The starting design is a helical minibinder of 70 residues, modelled against odorant binding protein 25 from a scarab beetle (Scarabaeidae).

Target: MEKIILLMCILSLEDVQAFSSDNQNQAITKCIQKTGVDESIVTRMGVTLDIPDNSVVKKFLACLNKKLGFQNEEGDMLFDNLRGNLVGMSSEEVNSTVSTCKQVKGTNSIENSYLVTKCIFRKIKSIIKLKKRK

Starting design: SLFEKQMNKVKQKKTVEDQVKMLKSEMTLEDIEQVKEEILNTPPGEKRSEKFQMLYLLKIVEIQGEGAPQ

Modelled complex:
């Protein structure tokens, strides 16, 4: 039993792409615990890409963005890091999203996180909508 | 369920790239919407990691725009 479990762990360590997904899942779980946000709201945001204007949700997003390295302690959004994590998007789509969402700025760290994430989610919804036309 | 069926196949792949390729080849747009609905109907806390992993993968599938053959 222990030998088999160890072998599977070694095989998993060779998969760099799976670590990116696991890191997001760990950050989501930790930030749900830290902020007390309702998990059903987090799930719905993941399905719909709609972000409610709710203070606990905004705190969750700020927690998440800091854990993922998309926001620094000063509250600035780190677009170079965001680029690397817009997975599945073309270079043109990434550039358009960053160019648009760089212009969005809130009055504090929590509002910055909310407004930029909302902007990015809107761009993703637009991209998906265009793909469904075919 | 379709969520469980596709999640079991996802677990057999080692990379996000291979997981996305498999999901693209097997899932129609209707299948993607069905899995999303199944995820929304799953109780909070139940299969949390798998739900978010599937949502992550399906988003990549949707962004790339090549679904399973109709």
């Amino acid at each position: 039993m222990e030998k088999i479990i160890l072998l599977m762990c070694i095989l998993s360590l060779e998969d760099v792409q799976a670590f990116s997904s696991d890191n997001q899942n760990q950050a989501i779980t930790k930030c749900i615990q830290k902020t007390g946000v309702d998990e059903s709201i987090v799930t719905r945001m993941g399905v719909t890409l709609d972000i409610p204007d709710n203070s606990v949700v905004k705190k969750f997003l700020a927690c998440l963005n800091k854990k993922l390295g998309f926001q620094n302690e000063e509250g600035d959004m780190l677009f170079d890091n965001l680029r690397g994590n817009l997975v599945g998007m073309s270079s043109e789509e990434v550039n358009s999203t960053v160019s648009t969402c760089k212009q969005v700025k809130g009055t504090n760290s929590i509002e910055n996180s909310y407004l930029v994430t909302k902007c990015i989610f809107r761009k993703i919804k637009s991209i998906i909508k265009l793909k469904k036309r075919k | 369920s379709l969520f469980e069926k596709q999640m079991n196949k996802v677990k057999q792949k080692k990379t996000v790239e291979d997981q996305v390729k498999m999901l693209k080849s097997e899932m129609t747009l209707e299948d993607i919407e069905q899995v999303k609905e199944e995820i929304l109907n799953t109780p909070p806390g139940e299969k949390r990691s798998e739900k978010f992993q599937m949502l992550y993968l399906l988003k990549i599938v949707e962004i790339q725009g090549e679904g399973a053959p109709q």

All structures and binding outcomes here are computed, and none has been measured.

The binder lies on the target mainly through its fourth helix. At one end, its R48 forms a salt bridge with target E39, and its F52 rests against target I28, V42 and T43. At the other, its I63 nestles among target G88, M89, I124 and I128. From the third helix, binder K36 and L40 meet target V47, and binder E33 pairs with target K132. Each mutant alters the best design so far and is compared with it.

Is binding to the target preserved in the S49N+I63L mutant?

Prediction: Preserved and improved. On the fourth helix, binder N49 keeps the backbone hydrogen bond to target N25 and now packs against that residue too. Binder L63 retains the isoleucine's partners and adds target I127, suggesting that leucine's shape better suits this nonpolar patch. Either mutation could account for the gain, and both are carried forward.

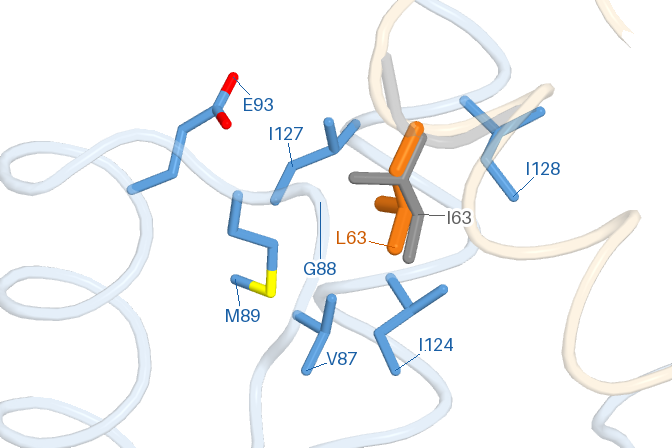
I63L, with the old side chain gray, the new one orange, and target residues including M89, I124, I127 and I128 blue. Dashes in these pictures mark polar contacts in a single prediction; a bond that most other predictions lack is treated as absent in the text.

Would K14S+L40M disrupt binding to the target?

Prediction: No, binding looks undisturbed. Binder position 14, in a loop, has no lasting target contact with either side chain. On the third helix, M40 covers target R44 and V47 as leucine does, so the two seem interchangeable here. Neither mutation is kept.

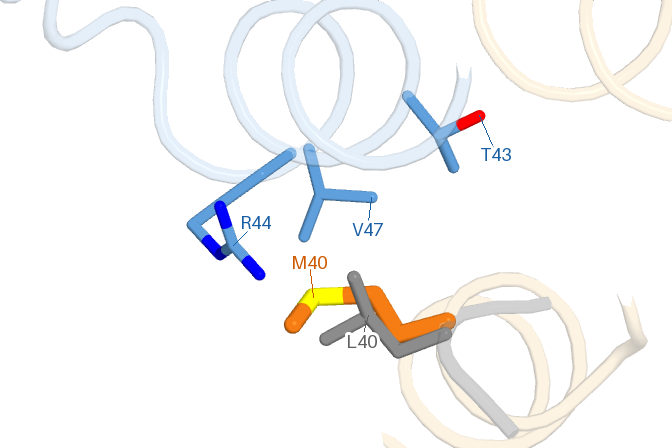
L40M beside target T43, R44 and V47.

How does K51M+Q53E+L55F compare in affinity with the best design so far?

Prediction: It falls far short. On the fourth helix, binder positions 51 and 53 lose their glancing contacts, while F55 still meets target G46 and V47. The binder shifts, however, losing its G45 hydrogen bond and R48 packing with target E39, along with its F52 contact with target I28. The larger ring may be levering the helix aside, though its effect is not isolated.

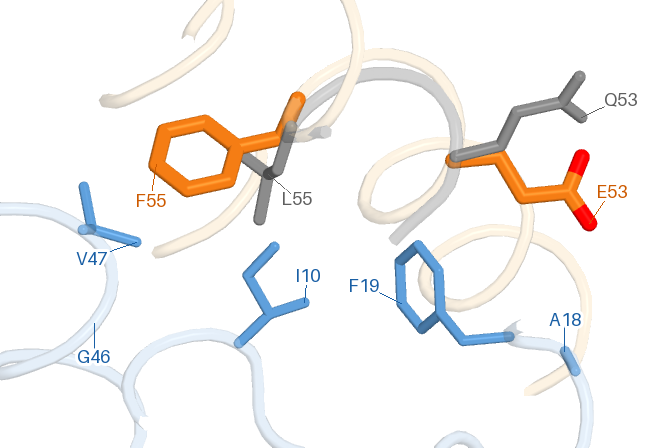
L55F and Q53E with target A18, F19, G46 and V47, the old binder laid onto the new pose.

Is K36W+R48K+L63F something I'd regret ordering, binding-wise?

Prediction: Probably; computed binding gets far worse. No reliable placement emerges, so the new contacts are unknown. The mutations put bulky rings where binder K36 meets target V47 and L63 fills its nonpolar patch, and they replace the arginine paired with target E39. Crowding or a poorer salt bridge could be responsible.

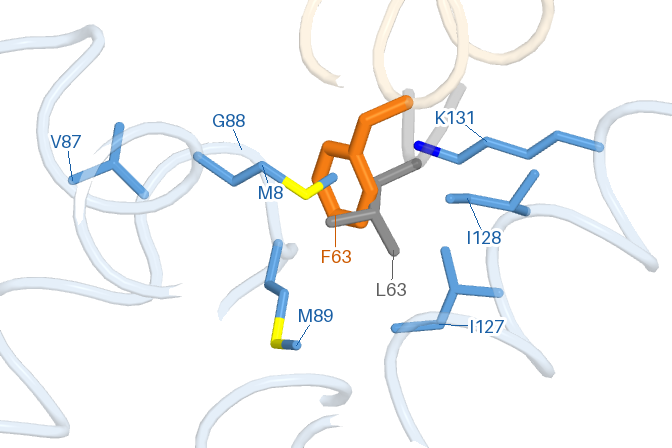
L63F with target V87, M89, I127 and I128.

Is K14Y+K59M+E62M going to bind the target worse?

Prediction: Yes, far worse. In the best design so far, K59 on the fourth helix donates a hydrogen bond to the backbone of target G46 and leans on target L49, while binder E62 touches target I128. Methionine cannot supply that bond, which may matter, but the mutant's position is too uncertain to tell.

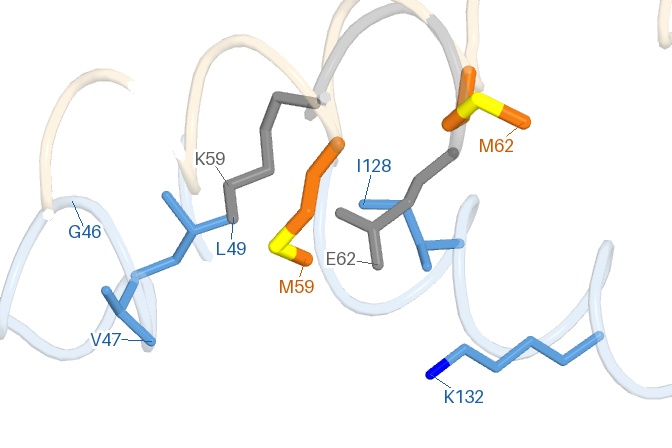
K59M and E62M laid onto the earlier design's pose, near target G46, L49 and I128.

Does the N49R+K51R+F52L mutant preserve binding?

Prediction: No, it is greatly reduced. The mutant has no dependable docking arrangement. Leucine offers less surface than binder F52 to target I28, V42 and T43, and a long arginine may fit poorly where binder N49 meets target N25. Both explanations remain tentative.

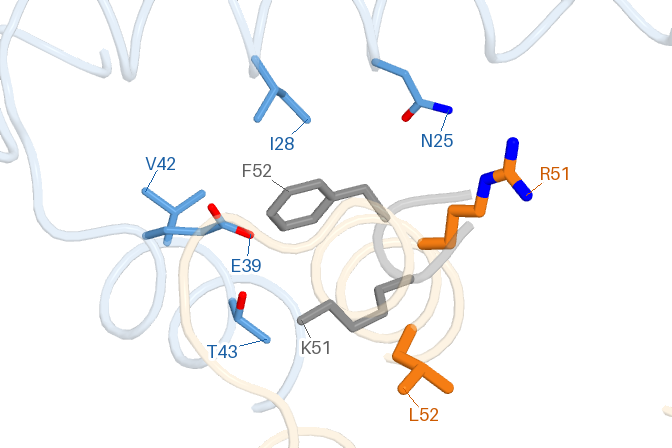
F52L and K51R placed on the earlier design's pose, with target I28, E39, V42 and T43.

Would L40I+Y56W+Q64M disrupt binding?

Prediction: No, it stays about the same. Binder I40 keeps target V47 but lets go of R44. On the fourth helix, the ring at position 56 trades target S21 for Q24, and M64 lies against target G88 as glutamine does. These sites appear to tolerate broadly similar shapes, but the mutations are not retained.

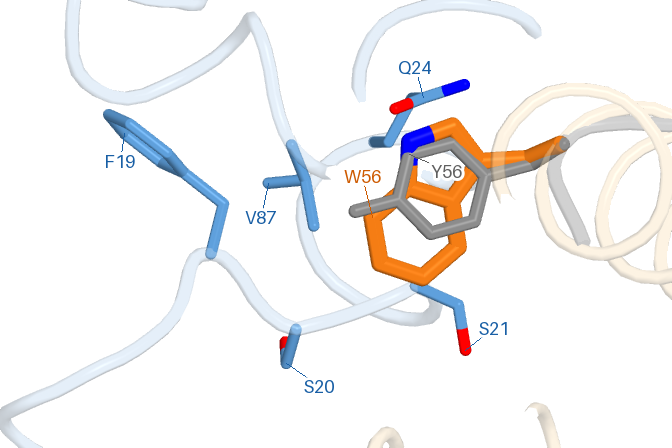
Y56W near target S21, Q24 and V87.

How does the affinity of K59F+E62S compare with that of the best design so far?

Prediction: It falls well below it. Binder F59 reaches target L49 and I124 but gives up the hydrogen bond to the target's G46 backbone. Binder S62 still touches target I128, with a much shorter side chain. The new packing apparently cannot make up for the missing bond, the smaller residue, or both.

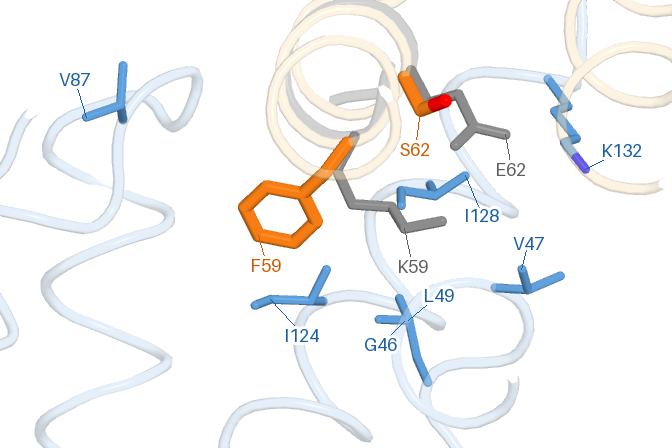
K59F and E62S among target G46, L49, I124 and I128.

Would I regret ordering F52Y+L63M?

Prediction: Probably; modelled binding gets worse. Binder Y52 holds on to target I28 and V42 but loses T43, while M63 keeps all of leucine's partners. The added hydroxyl may sit awkwardly on a largely nonpolar surface, or the more flexible methionine may cost more to hold in place.

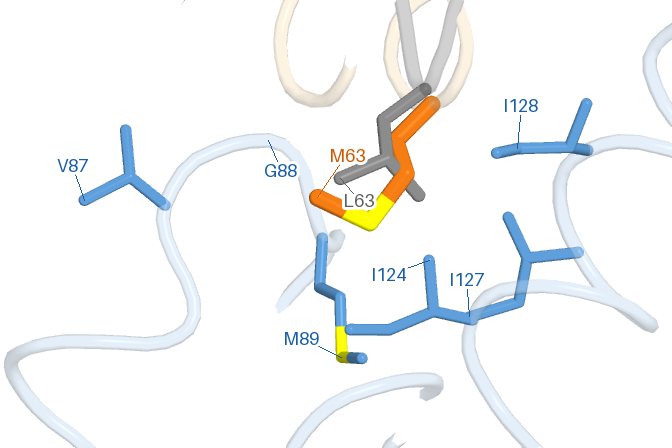
L63M among target M89, I124, I127 and I128.

Will I39Q+G45H bind the target worse?

Prediction: Yes, much worse. The mutant cannot be placed with confidence. Before mutation, binder I39 on the third helix only grazes target T43, and the backbone of loop residue G45 bonds to target E39. Glycine may allow a loop shape that histidine resists, or polar glutamine may unsettle the binder's own packing.

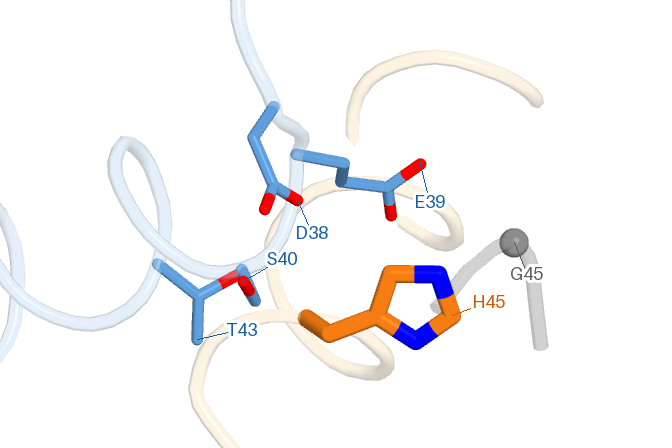
G45H overlaid on the earlier design's pose, beside target D38, E39, S40 and T43.

Is binding preserved in K59F+G67R?

Prediction: No, it's reduced. Binder loop position 67 makes no steady target contact before or after. Binder F59 spreads over target G46, V47, L49 and I128, yet again lacks lysine's hydrogen bond. Touching more residues does not seem to replace that polar link, although R67 may also contribute.

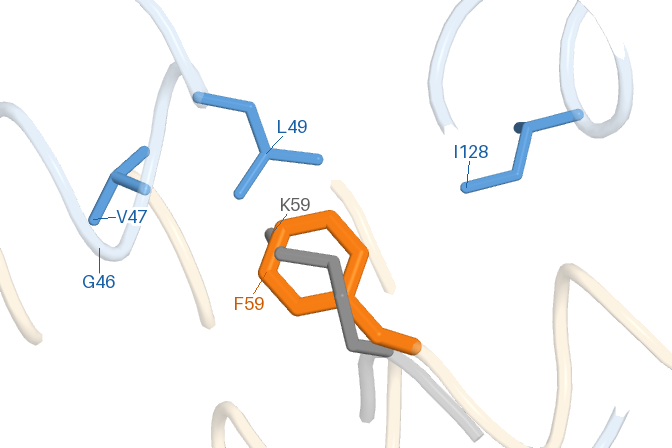
K59F against target G46, V47, L49 and I128.

Would L63W+Q64R disrupt binding to the target?

Prediction: Yes, severely. Binder W63 gains target loop residues L86 and V87, including a hydrogen bond to the V87 backbone, but leaves target I127 and I128. Binder R64 still meets target G88, and binder K51 gains a salt bridge with target E39. The lost contacts on the target's helix may be worth more than these additions, though the new charge at position 64 could also hurt.

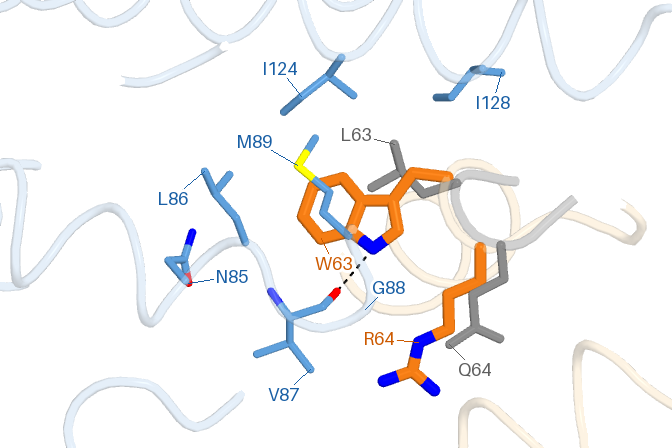
L63W and Q64R with target L86, V87, G88, M89 and I124.

Where does L40K+F52L+L63E stand in affinity against the best design so far?

Prediction: Far behind it. No trustworthy complex emerges. Charges replace the binder leucines facing target R44 and V47 and the patch around target I124, and the binder's F52 ring is gone. Repulsion from R44, the cost of burying glutamate and reduced packing are all plausible causes.

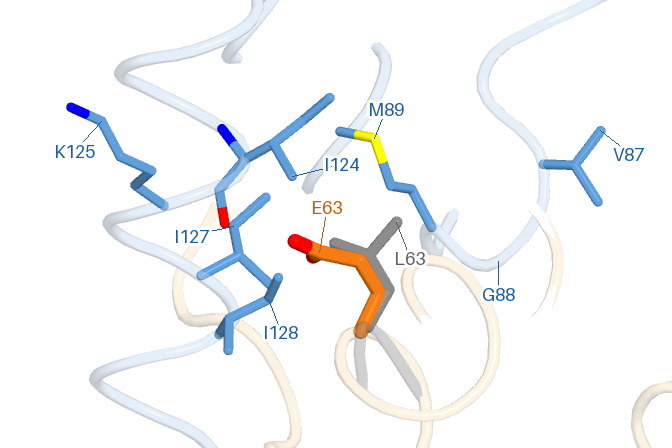
L63E set onto the earlier design's pose, among target M89, I124, I127 and I128.

Is L40I+F52I+G65E an order I'd regret?

Prediction: Probably; binding is expected to weaken. Binder I52 keeps target I28 but leaves V42 and T43 for S21, Q24 and N25. The pose moves, with binder R48 gaining target N25 and binder L63 losing target I124. Binder I40 touches only target V47, and loop position 65 still just brushes target K131. Since L40I is tolerated in an earlier mutant, losing the ring is the likelier cause.

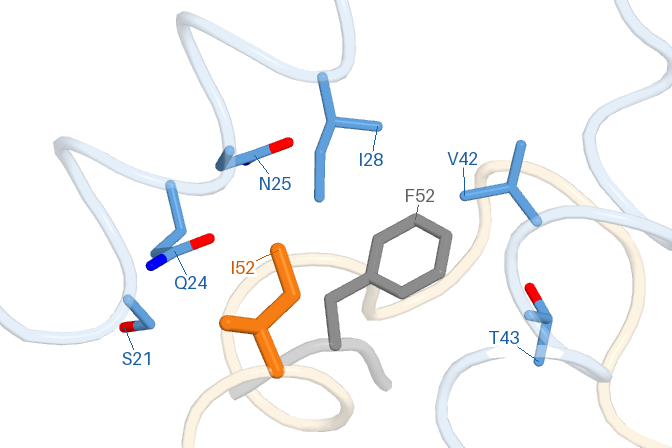
F52I with target S21, Q24, N25, I28, V42 and T43.

Is K13Y+K14F+L40I going to bind worse?

Prediction: No, about equally. The binder's two loop lysines have no stable target contacts, and of their replacements only F14 skims target Q17. Binder I40 again keeps target V47 without R44. Aromatic rings seem to offer little this far from the main interface, and these mutations are left behind.

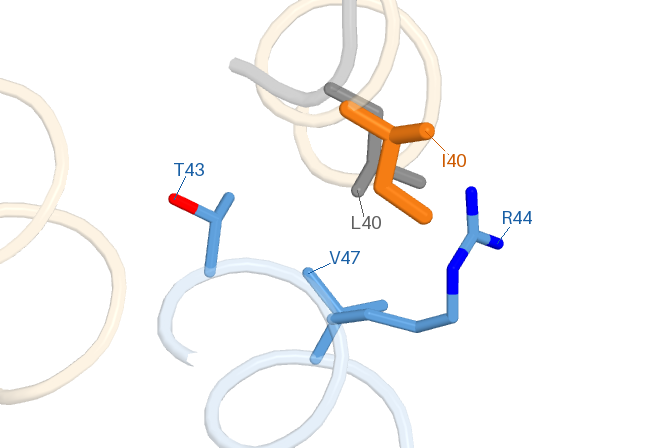
L40I beside target T43, R44 and V47.

Is binding to the target preserved in Q6Y+E62Q+G67L?

Prediction: Preserved and improved, so all three mutations are kept. Binder positions 6, in the first helix, and 67, in a loop, have no steady target contact before or after, and Q62 rests on target I128 just as glutamate does. The contacts do not explain the gain, and no single mutation can be credited.

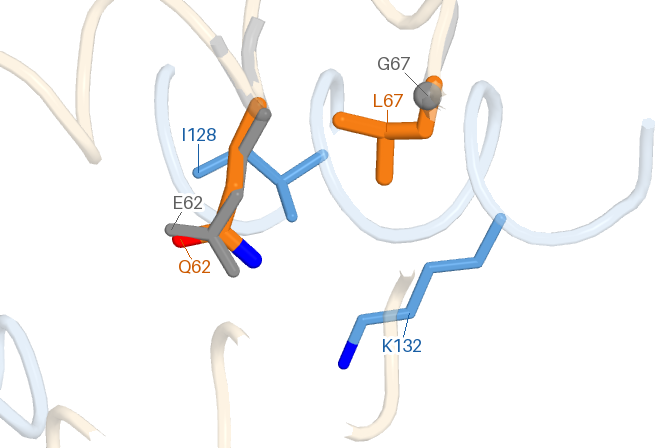
E62Q and G67L with target I128 and K132.

The best design overall carries Q6Y+S49N+E62Q+I63L+G67L. It is predicted to bind far better than the starting design, with a confidently modelled interface.

Final design: SLFEKYMNKVKQKKTVEDQVKMLKSEMTLEDIEQVKEEILNTPPGEKRNEKFQMLYLLKIVQLQGELAPQ

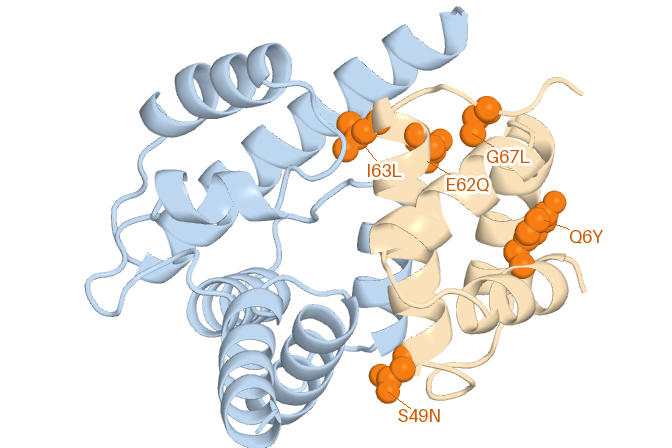
The whole final complex, with the target pale blue, the binder pale orange, and side chains that differ from the start as orange spheres.

What does this target want from a binder?

The predictions favor a fourth helix anchored by phenylalanine at 52, against target I28, V42 and T43, and by leucine at 63, against target M89, I124, I127 and I128. Between them, they favor leucine at 55 and lysine at 59, although in the final model K59 packs against target I124 without its earlier hydrogen bond. The best design also has neutral amides at 49 and 62, and keeps binder G45 and R48 on target E39 and binder E33 on target K132.

Binder position 40 accepts leucine, isoleucine or methionine against target V47, and positions 13, 14, 56 and 64 allow some variation. Since every mutant combines mutations, the cautions are inferences: the predictions lean against replacing binder G45, F52 or K59, putting rings at 55 or 63, and introducing a charge at 63.